The target is the hemerythrin HHE cation binding region protein from Neptuniibacter; the sequence used may be one domain of it.

Target sequence: MKRVEALIPLSKDHHKALVTAKRIADLQAQAEQEIGEYWDAKREVIRDELLPHFSSEEHALGPLLTQDGDQYHQRLLDEHQMLLGLLAEKGSNNAFKFSELLKQHVRFEERELFPWLEANYSAEILERAMPEDYKA

Starting binder sequence: MSAAERRASKMRRLRSNSEEYENEVEDWERLGGIFASQIEKLAKEIAESGDGREIRRKRRAIREFAKMIAEGREAVGSTANKILAIAAEP

The two are predicted to dock like this:
Amino acid sequence: MKRVEALIPLSKDHHKALVTAKRIADLQAQAEQEIGEYWDAKREVIRDELLPHFSSEEHALGPLLTQDGDQYHQRLLDEHQMLLGLLAEKGSNNAFKFSELLKQHVRFEERELFPWLEANYSAEILERAMPEDYKA
Amino acid sequence: MSAAERRASKMRRLRSNSEEYENEVEDWERLGGIFASQIEKLAKEIAESGDGREIRRKRRAIREFAKMIAEGREAVGSTANKILAIAAEP
Repeated sequence: MKRVEALIPLSKDHHKALVTAKRIADLQAQAEQEIGEYWDAKREVIRDELLPHFSSEEHALGPLLTQDGDQYHQRLLDEHQMLLGLLAEKGSNNAFKFSELLKQHVRFEERELFPWLEANYSAEILERAMPEDYKA
Repeated sequence: MSAAERRASKMRRLRSNSEEYENEVEDWERLGGIFASQIEKLAKEIAESGDGREIRRKRRAIREFAKMIAEGREAVGSTANKILAIAAEP
């Protein structure tokens, strides 16, 4: 499986996101109290890690998601806002909803959004779109 | 809860975790394949490099990608272990 070089840093972030989602799901199998304690302790750190990722996607890739890409742009923005909304709230129910949505969101980006970008734009265009800090 | 209800619950959990296993295999192996391709590229670059700083940086990147691949295999294995445990219930 190949990924355009400019998008590799985002795929690394998606891997980390899947690790987080898996940790939450595994805690649910143990005890509801443990999920709540984990979430209440970690949701702000998770938010702080995801905000730069969401911002990069929205500002760097969003302008490329025009015309035929409009539905992907709407879904990207909608799911980012839903994920941030869940992170804003305490409680194990929000942790589980976040884990499930995060997995679905990473799947969307890796299986649909990124392949569409790679099919519709050259690697050079995608490289120029990505912020300099994602090129380091 | 009746024996029939316990069996129905067990079967629902088996189906649900089996669907999760299928999705996880696809999600984690897709990323794993991407990272394996990066390792391949970096290894070729190291073989052609005469710059020790670049070689050390790229070897660190290879180790990072290898760790991510291994983490994905562990995540898939965790769900497989859940399926096994459910199947073993009386």

Every structure here is modelled, and every statement about binding rests on a computed judgement of the interface, not on a measurement.

The first mutant carries Ser37→Val and is predicted to bind the target about as avidly as the starting design, which therefore stays the best design so far. Residue 37 lies on the binder's first helix, where the serine side chain hydrogen-bonds to the backbone of the target's Met1. Valine cannot make that bond and keeps only slight contact with Met1. The loss seems to cost little, which suggests that the hydrogen bond contributes little to the prediction.

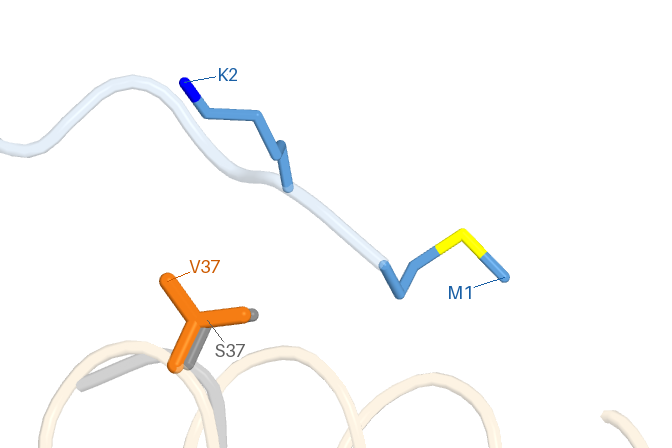
Close-up of Ser37→Val, with the old side chain in gray, the new one in orange and the target's Met1 and Lys2 in blue. Here and below, any dashes link polar atoms that lie close in one sampled model; the text goes by what most predictions agree on, which may be fewer bonds.

In the next mutant it is Leu31→Phe that is being evaluated, and the resulting binder is predicted to be tighter than the starting design. It becomes the best design so far. Leu31, on the first helix, rests against the target's His15 and Glu110. Phe31 keeps both and also reaches Ser11, His14 and Leu18. Around it, the binder's Glu20 gains a salt bridge with Arg107, Asn23 a hydrogen bond to Arg111, and Asp27 a contact with Leu18, while Trp28 gives up its contacts with His15, Leu18 and Val19. The larger aromatic side chain probably helps by covering more of the target's surface.

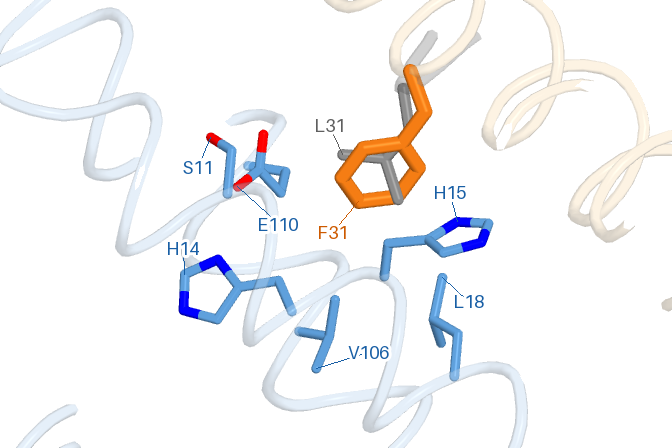
Close-up of Leu31→Phe, with the target's Ser11, His14, His15, Leu18, Val106 and Glu110.

Carrying Ser37→Asp, the binder is predicted to form a stronger interaction with the target than the best design so far, and it takes over that place. In the Phe31 background, Ser37 makes only slight contact with the target's Met1. Asp37 instead forms a salt bridge with the target's Lys2. The likely reason is charge: an acidic side chain suits a neighboring lysine.

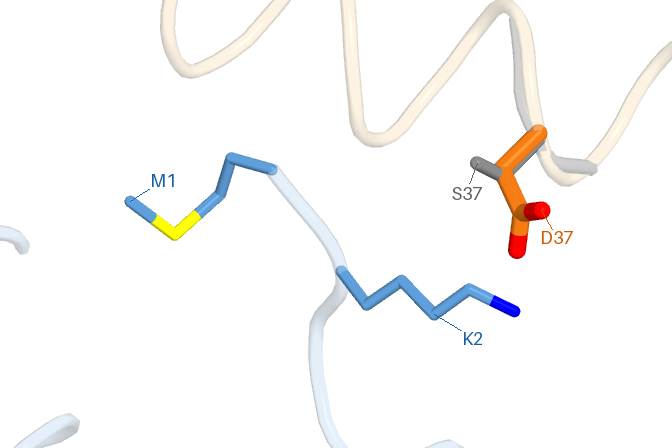
Close-up of Ser37→Asp, with the target's Met1 and Lys2.

The Glu24→Asn mutation is predicted to leave the binder far less able to bind the target, so it is not kept. Glu24, on the first helix, forms a salt bridge with the target's Lys22. Asn24 hydrogen-bonds to the target's Arg107 instead. The binder's Thr79 also loses its hydrogen bond to Lys22, while Arg30 gains one to the backbone of Glu110. Asparagine is polar but uncharged, and the missing negative charge beside Lys22 probably accounts for much of the drop.

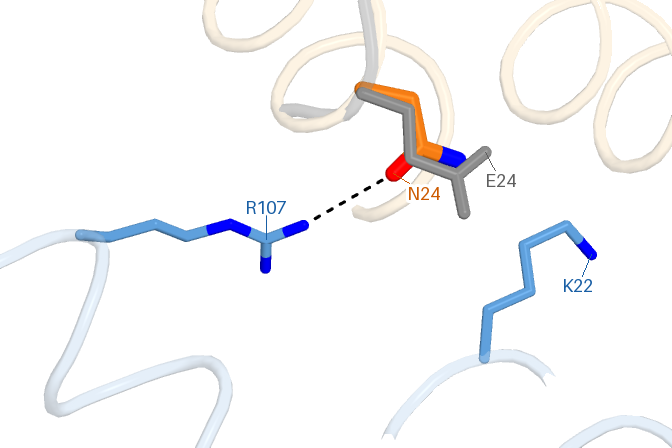
Close-up of Glu24→Asn, with the target's Lys22 and Arg107.

The model estimates that Arg30→His leaves binding about unchanged, and the best design so far stands. Arg30, on the first helix, lies against the target's Met1 and Arg111, with its positive charge uncomfortably near that of Arg111. His30 leaves both residues, hydrogen-bonds to Arg3 and Glu110, and rests against Glu110. The contacts gained and lost may roughly cancel.

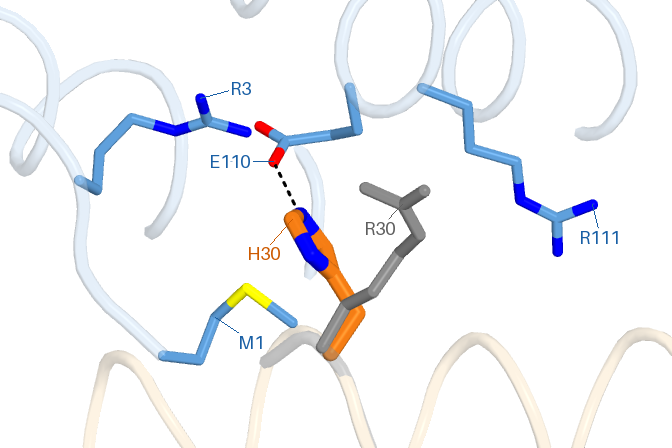
Close-up of Arg30→His, with the target's Met1, Arg3, Glu110 and Arg111.

Benchmarked against the best design so far, the Ala75→Leu mutant is predicted to rank higher for binding, and it is carried forward. Residue 75 lies on the binder's second helix, where the small alanine touches only the target's Lys22. Leu75 keeps that contact and adds Val19. The gain plausibly comes from the larger nonpolar side chain meeting a nonpolar neighbor.

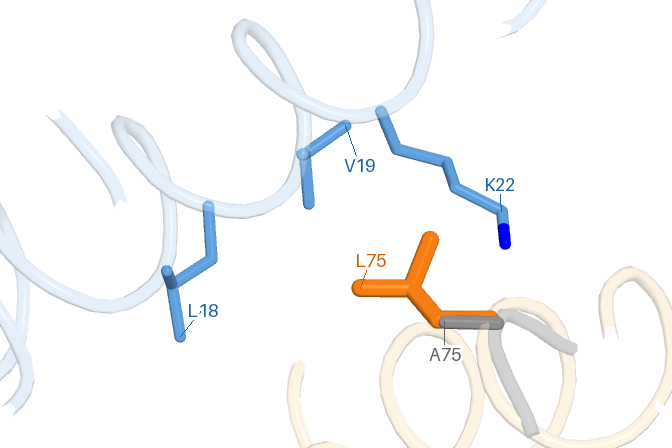
Close-up of Ala75→Leu, with the target's Leu18, Val19 and Lys22.

The mutant with Met68→Phe is predicted to bind the target less avidly than the best design so far, and the methionine is retained. Met68, on the second helix, contacts the target's Lys12 and His15. Phe68 keeps both and adds Lys16, so the contacts alone do not explain the decline. The bulkier aromatic ring may simply suit this spot less well than the methionine.

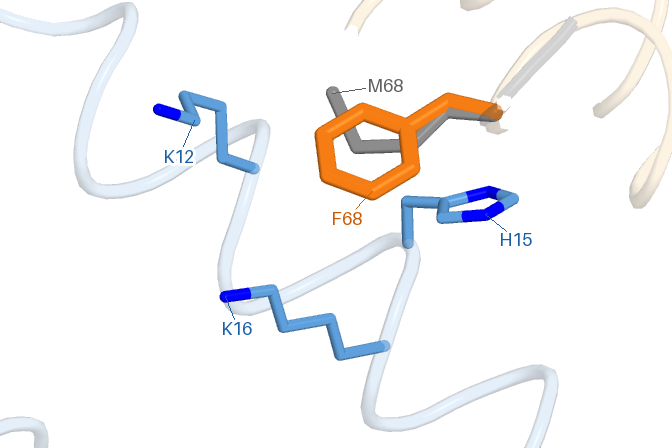
Close-up of Met68→Phe, with the target's Lys12, His15 and Lys16.

Now it is Leu75→Tyr that is being evaluated, and the resulting mutant is predicted to be a looser binder of the target than the best design so far. Leu75 stays. Both side chains contact the target's Val19 and Lys22, so the listed contacts do not separate them. Tyrosine is larger and carries a polar hydroxyl, and one or both of these differences may be unwelcome here.

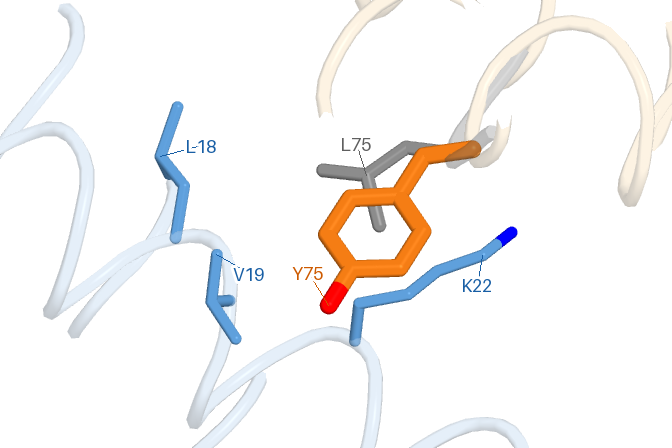
Close-up of Leu75→Tyr, with the target's Leu18, Val19 and Lys22.

Carrying Glu20→Asp, the binder is predicted to form a weaker interaction with the target than the best design so far, and the mutation is dropped. Glu20, on the first helix, forms salt bridges with the target's Lys103 and Arg107 and also lies against Lys103. Asp20 has the same charge but retains only a slight contact with Lys103. Its side chain is shorter, and probably falls short of both partners.

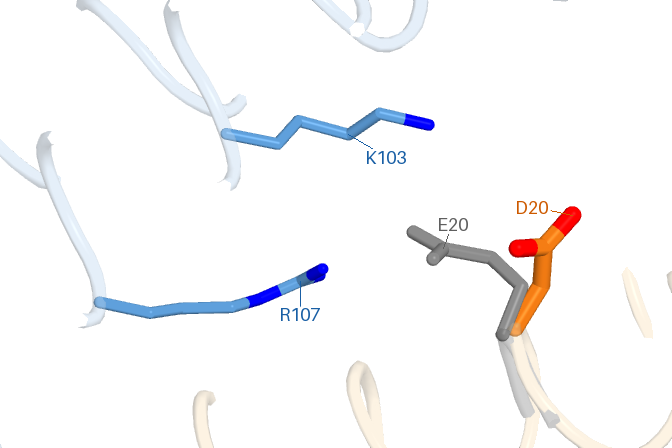
Close-up of Glu20→Asp, with the target's Lys103 and Arg107.

The Arg30→Lys mutation is predicted to leave the binder far less able to bind the target, so Arg30 remains. Lys30 still contacts the target's Met1 and Arg111, and the binder's Gln38 even gains a hydrogen bond to Glu5. These contacts do not explain so large a drop. Since lysine keeps the positive charge, charge alone does not appear to be what makes arginine acceptable here.

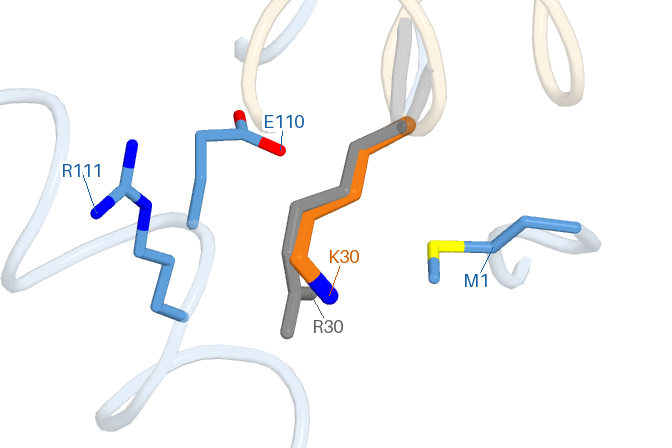
Close-up of Arg30→Lys, with the target's Met1, Glu110 and Arg111.

The model estimates that Phe31→Tyr strongly diminishes binding, and Phe31 is kept. Tyr31 touches the same target residues as the phenylalanine: Ser11, His14, His15, Leu18 and Glu110. Elsewhere, the binder's Arg30 comes close to the target's Arg3, which has the same charge. The mutation itself adds only a hydroxyl, so the extra polar group is probably poorly accommodated.

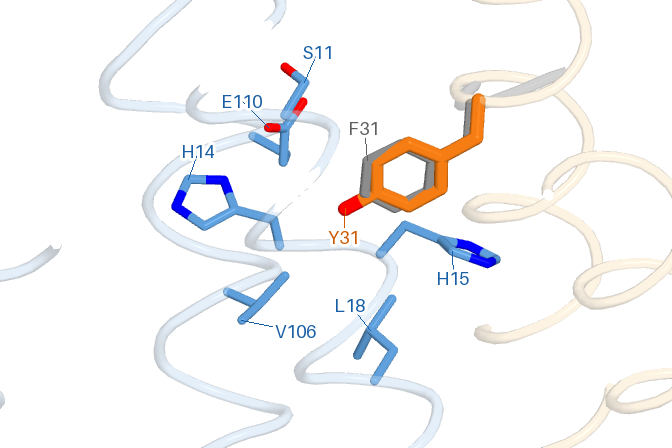
Close-up of Phe31→Tyr, with the target's Ser11, His14, His15, Leu18, Val106 and Glu110.

Benchmarked against the best design so far, the Phe65→Met mutant is predicted to rank about equally for binding, and it does not replace it. Phe65, on the second helix, contacts the target's Ile8 and Lys12. Met65 holds no lasting contact with the target, although the binder's neighboring Met68 gains one with Lys16. The phenylalanine's contacts therefore seem to matter little to the prediction.

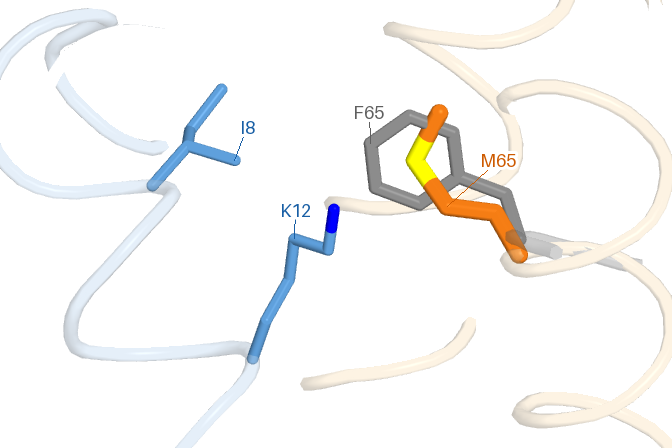
Close-up of Phe65→Met, with the target's Ile8 and Lys12.

The mutant with Glu64→Asp is predicted to bind the target less avidly than the best design so far, and Glu64 stays. This residue, on the second helix, forms salt bridges with the target's Lys12 and Lys16. Asp64 keeps the charge but holds no lasting contact with either lysine. The shorter side chain probably cannot reach them.

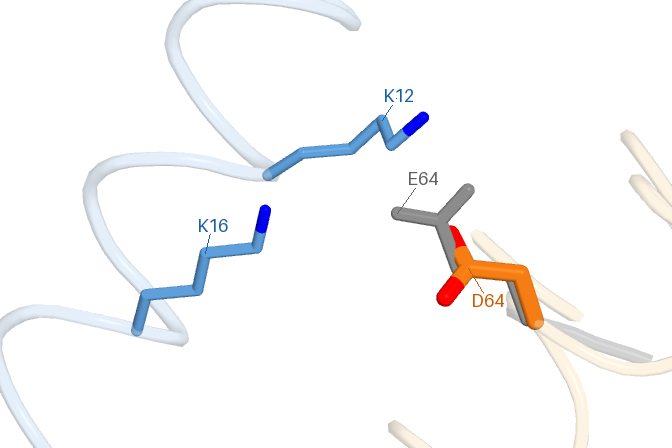
Close-up of Glu64→Asp, with the target's Lys12 and Lys16.

It is Glu20→Trp that is evaluated next, and the resulting mutant is predicted to be a far looser binder of the target than the best design so far. The mutation is rejected. Trp20 lies against the target's Lys22, Ala25 and Lys103, but the salt bridges with Lys103 and Arg107 are gone. The binder's Asp27 also loses its contact with Arg107, though not its salt bridge. A large, uncharged side chain probably cannot make up for the lost acid among these basic residues.

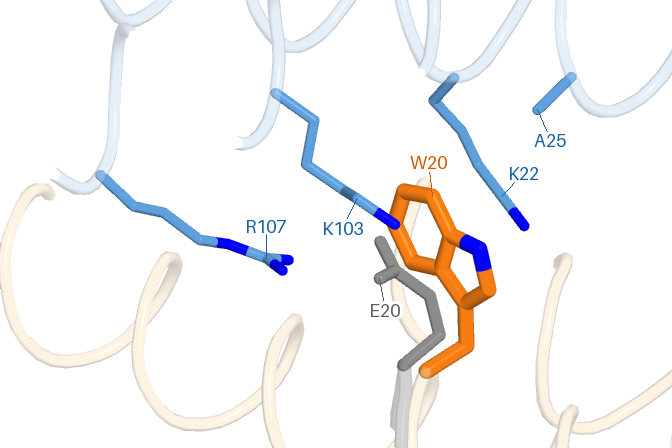
Close-up of Glu20→Trp, with the target's Lys22, Ala25, Lys103 and Arg107.

Carrying Asp27→His, the binder is predicted to form a far weaker interaction with the target than the best design so far, which is unchanged. Asp27, on the first helix, forms salt bridges with the target's Arg107 and Arg111 and touches Leu18. With His27 the model no longer places the binder reliably on the target, so no new contacts can be read. Losing a negative charge between two arginines is the probable cause.

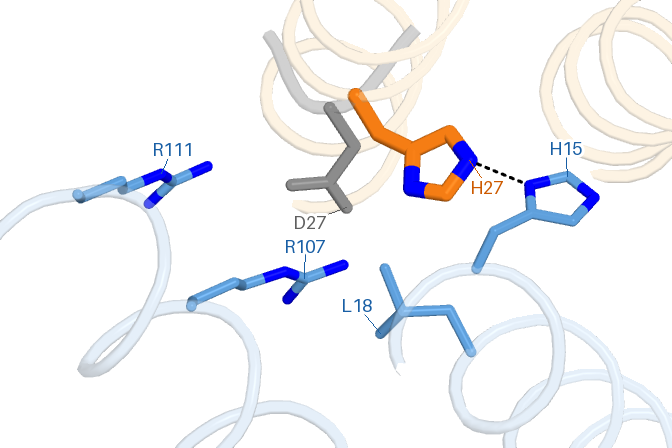
Close-up of Asp27→His, with the target's His15, Leu18, Arg107 and Arg111.

The Ile34→Val mutation is predicted to leave the binder less able to bind the target, and Ile34 is kept. On the first helix, Ile34 contacts the target's Met1 and Arg3, and its backbone hydrogen-bonds to the backbone of Met1. Val34 retains all of this and adds a contact with Ile8, so the contacts do not account for the result. Valine's slightly smaller side chain may fill the space less well.

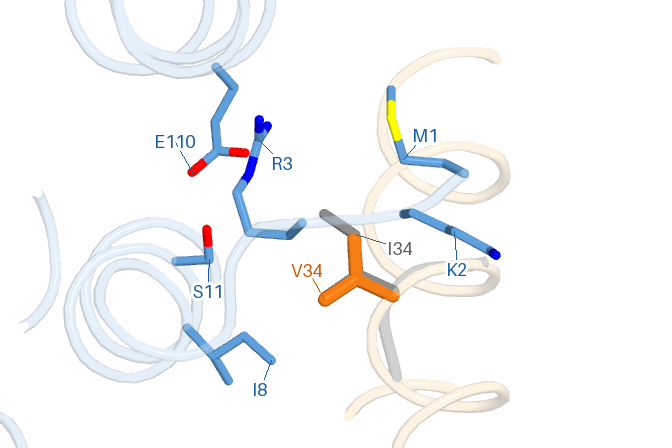
Close-up of Ile34→Val, with the target's Met1, Lys2, Arg3, Ile8, Ser11 and Glu110.

The model estimates that Phe31→Asn greatly diminishes binding, and Phe31 again stays. Asn31 keeps only slight contact with the target's His15, Leu18 and Glu110, and loses Ser11 and His14. A small polar side chain probably cannot replace the broad nonpolar surface of the phenylalanine.

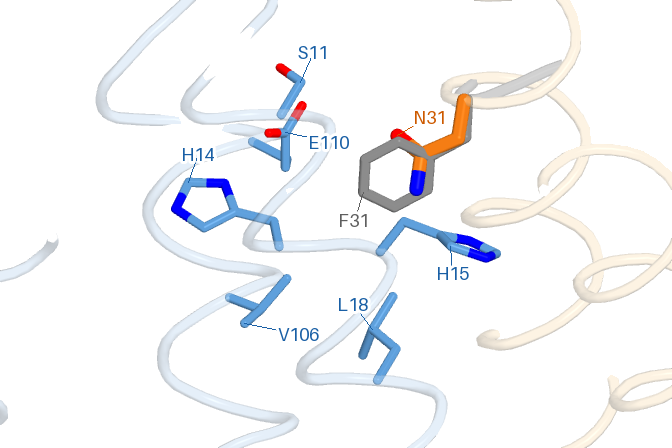
Close-up of Phe31→Asn, with the target's Ser11, His14, His15, Leu18, Val106 and Glu110.

Benchmarked against the best design so far, the Glu71→Asp mutant is predicted to rank lower for binding, and it is not adopted. Glu71, on the second helix, hydrogen-bonds to the target's His15, whereas Asp71 makes only slight contact with it. The binder's Gln38 gains a hydrogen bond to Glu5, evidently without making up the difference. The shorter acid probably sits too far from the histidine.

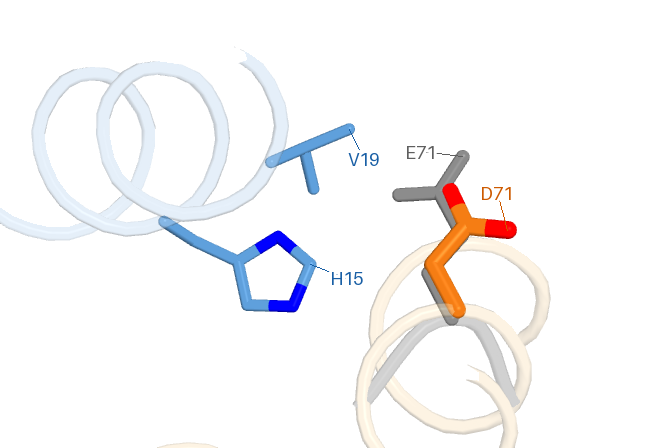
Close-up of Glu71→Asp, with the target's His15 and Val19.

The mutant with Glu24→Lys is predicted to bind the target far less avidly than the best design so far, and Glu24 is retained. The salt bridge with the target's Lys22 disappears, leaving Lys24 in slight contact with Arg107. The binder's Thr79 also loses its hydrogen bond to Lys22. Reversing the charge next to basic target residues probably brings repulsion where there was attraction.

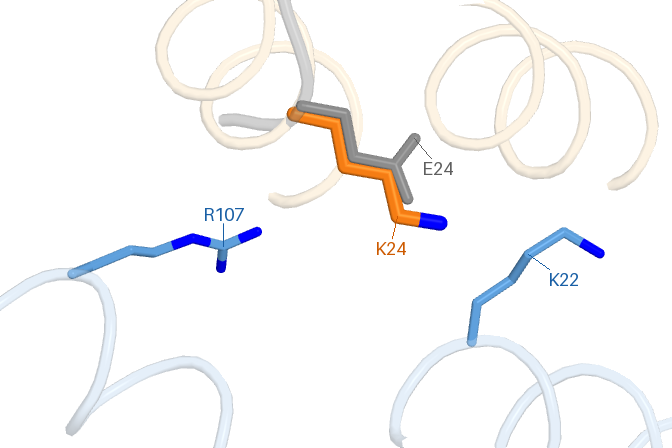
Close-up of Glu24→Lys, with the target's Lys22 and Arg107.

The best design overall is therefore the starting binder with Leu31→Phe/Ser37→Asp/Ala75→Leu, and it is predicted to bind far better than the starting design.

Final binder sequence: MSAAERRASKMRRLRSNSEEYENEVEDWERFGGIFADQIEKLAKEIAESGDGREIRRKRRAIREFAKMIAEGRELVGSTANKILAIAAEP

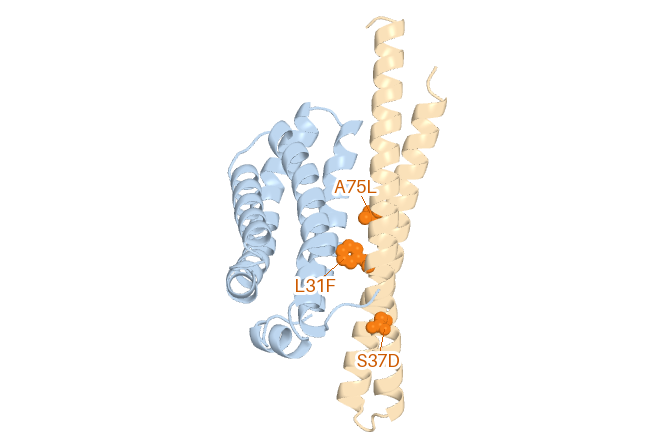
The whole final complex, with the target in pale blue, the binder in pale orange and the side chains that differ from the start shown as orange spheres.

The predictions favor a binder that answers this target's basic surface with well-placed acids. On the first helix, positions 20, 24 and 27 carry much of the interface, facing Lys22, Lys103, Arg107 and Arg111 of the target. Every replacement tried at these positions is predicted to weaken binding. Position 20 appears to need the length of glutamate as well as its charge, and the same holds for position 64, which faces Lys12 and Lys16. Position 71 also favors glutamate over aspartate, here for a hydrogen bond to His15. Position 37 tolerates serine or valine but gains from aspartate near Lys2, although in the final model the two are listed as touching, without a salt bridge.

Between these charges, position 31 wants a purely nonpolar aromatic side chain: phenylalanine is favored over leucine, and tyrosine and asparagine both fare far worse. Position 75 favors leucine over both the smaller alanine and the larger, more polar tyrosine. Methionine at 68 and isoleucine at 34 are each preferred to the one alternative tried, for reasons the contacts leave open. Position 65 accepts phenylalanine or methionine about equally. Position 30 takes arginine or histidine but not lysine, which is also unexplained.

What to avoid, on these predictions, is removing or reversing the acids that face the target's lysines and arginines, shortening glutamates that only just reach their partners, and adding polar groups at position 31. Extra contacts are no guarantee either, since several mutants gain them and are still predicted to bind less well.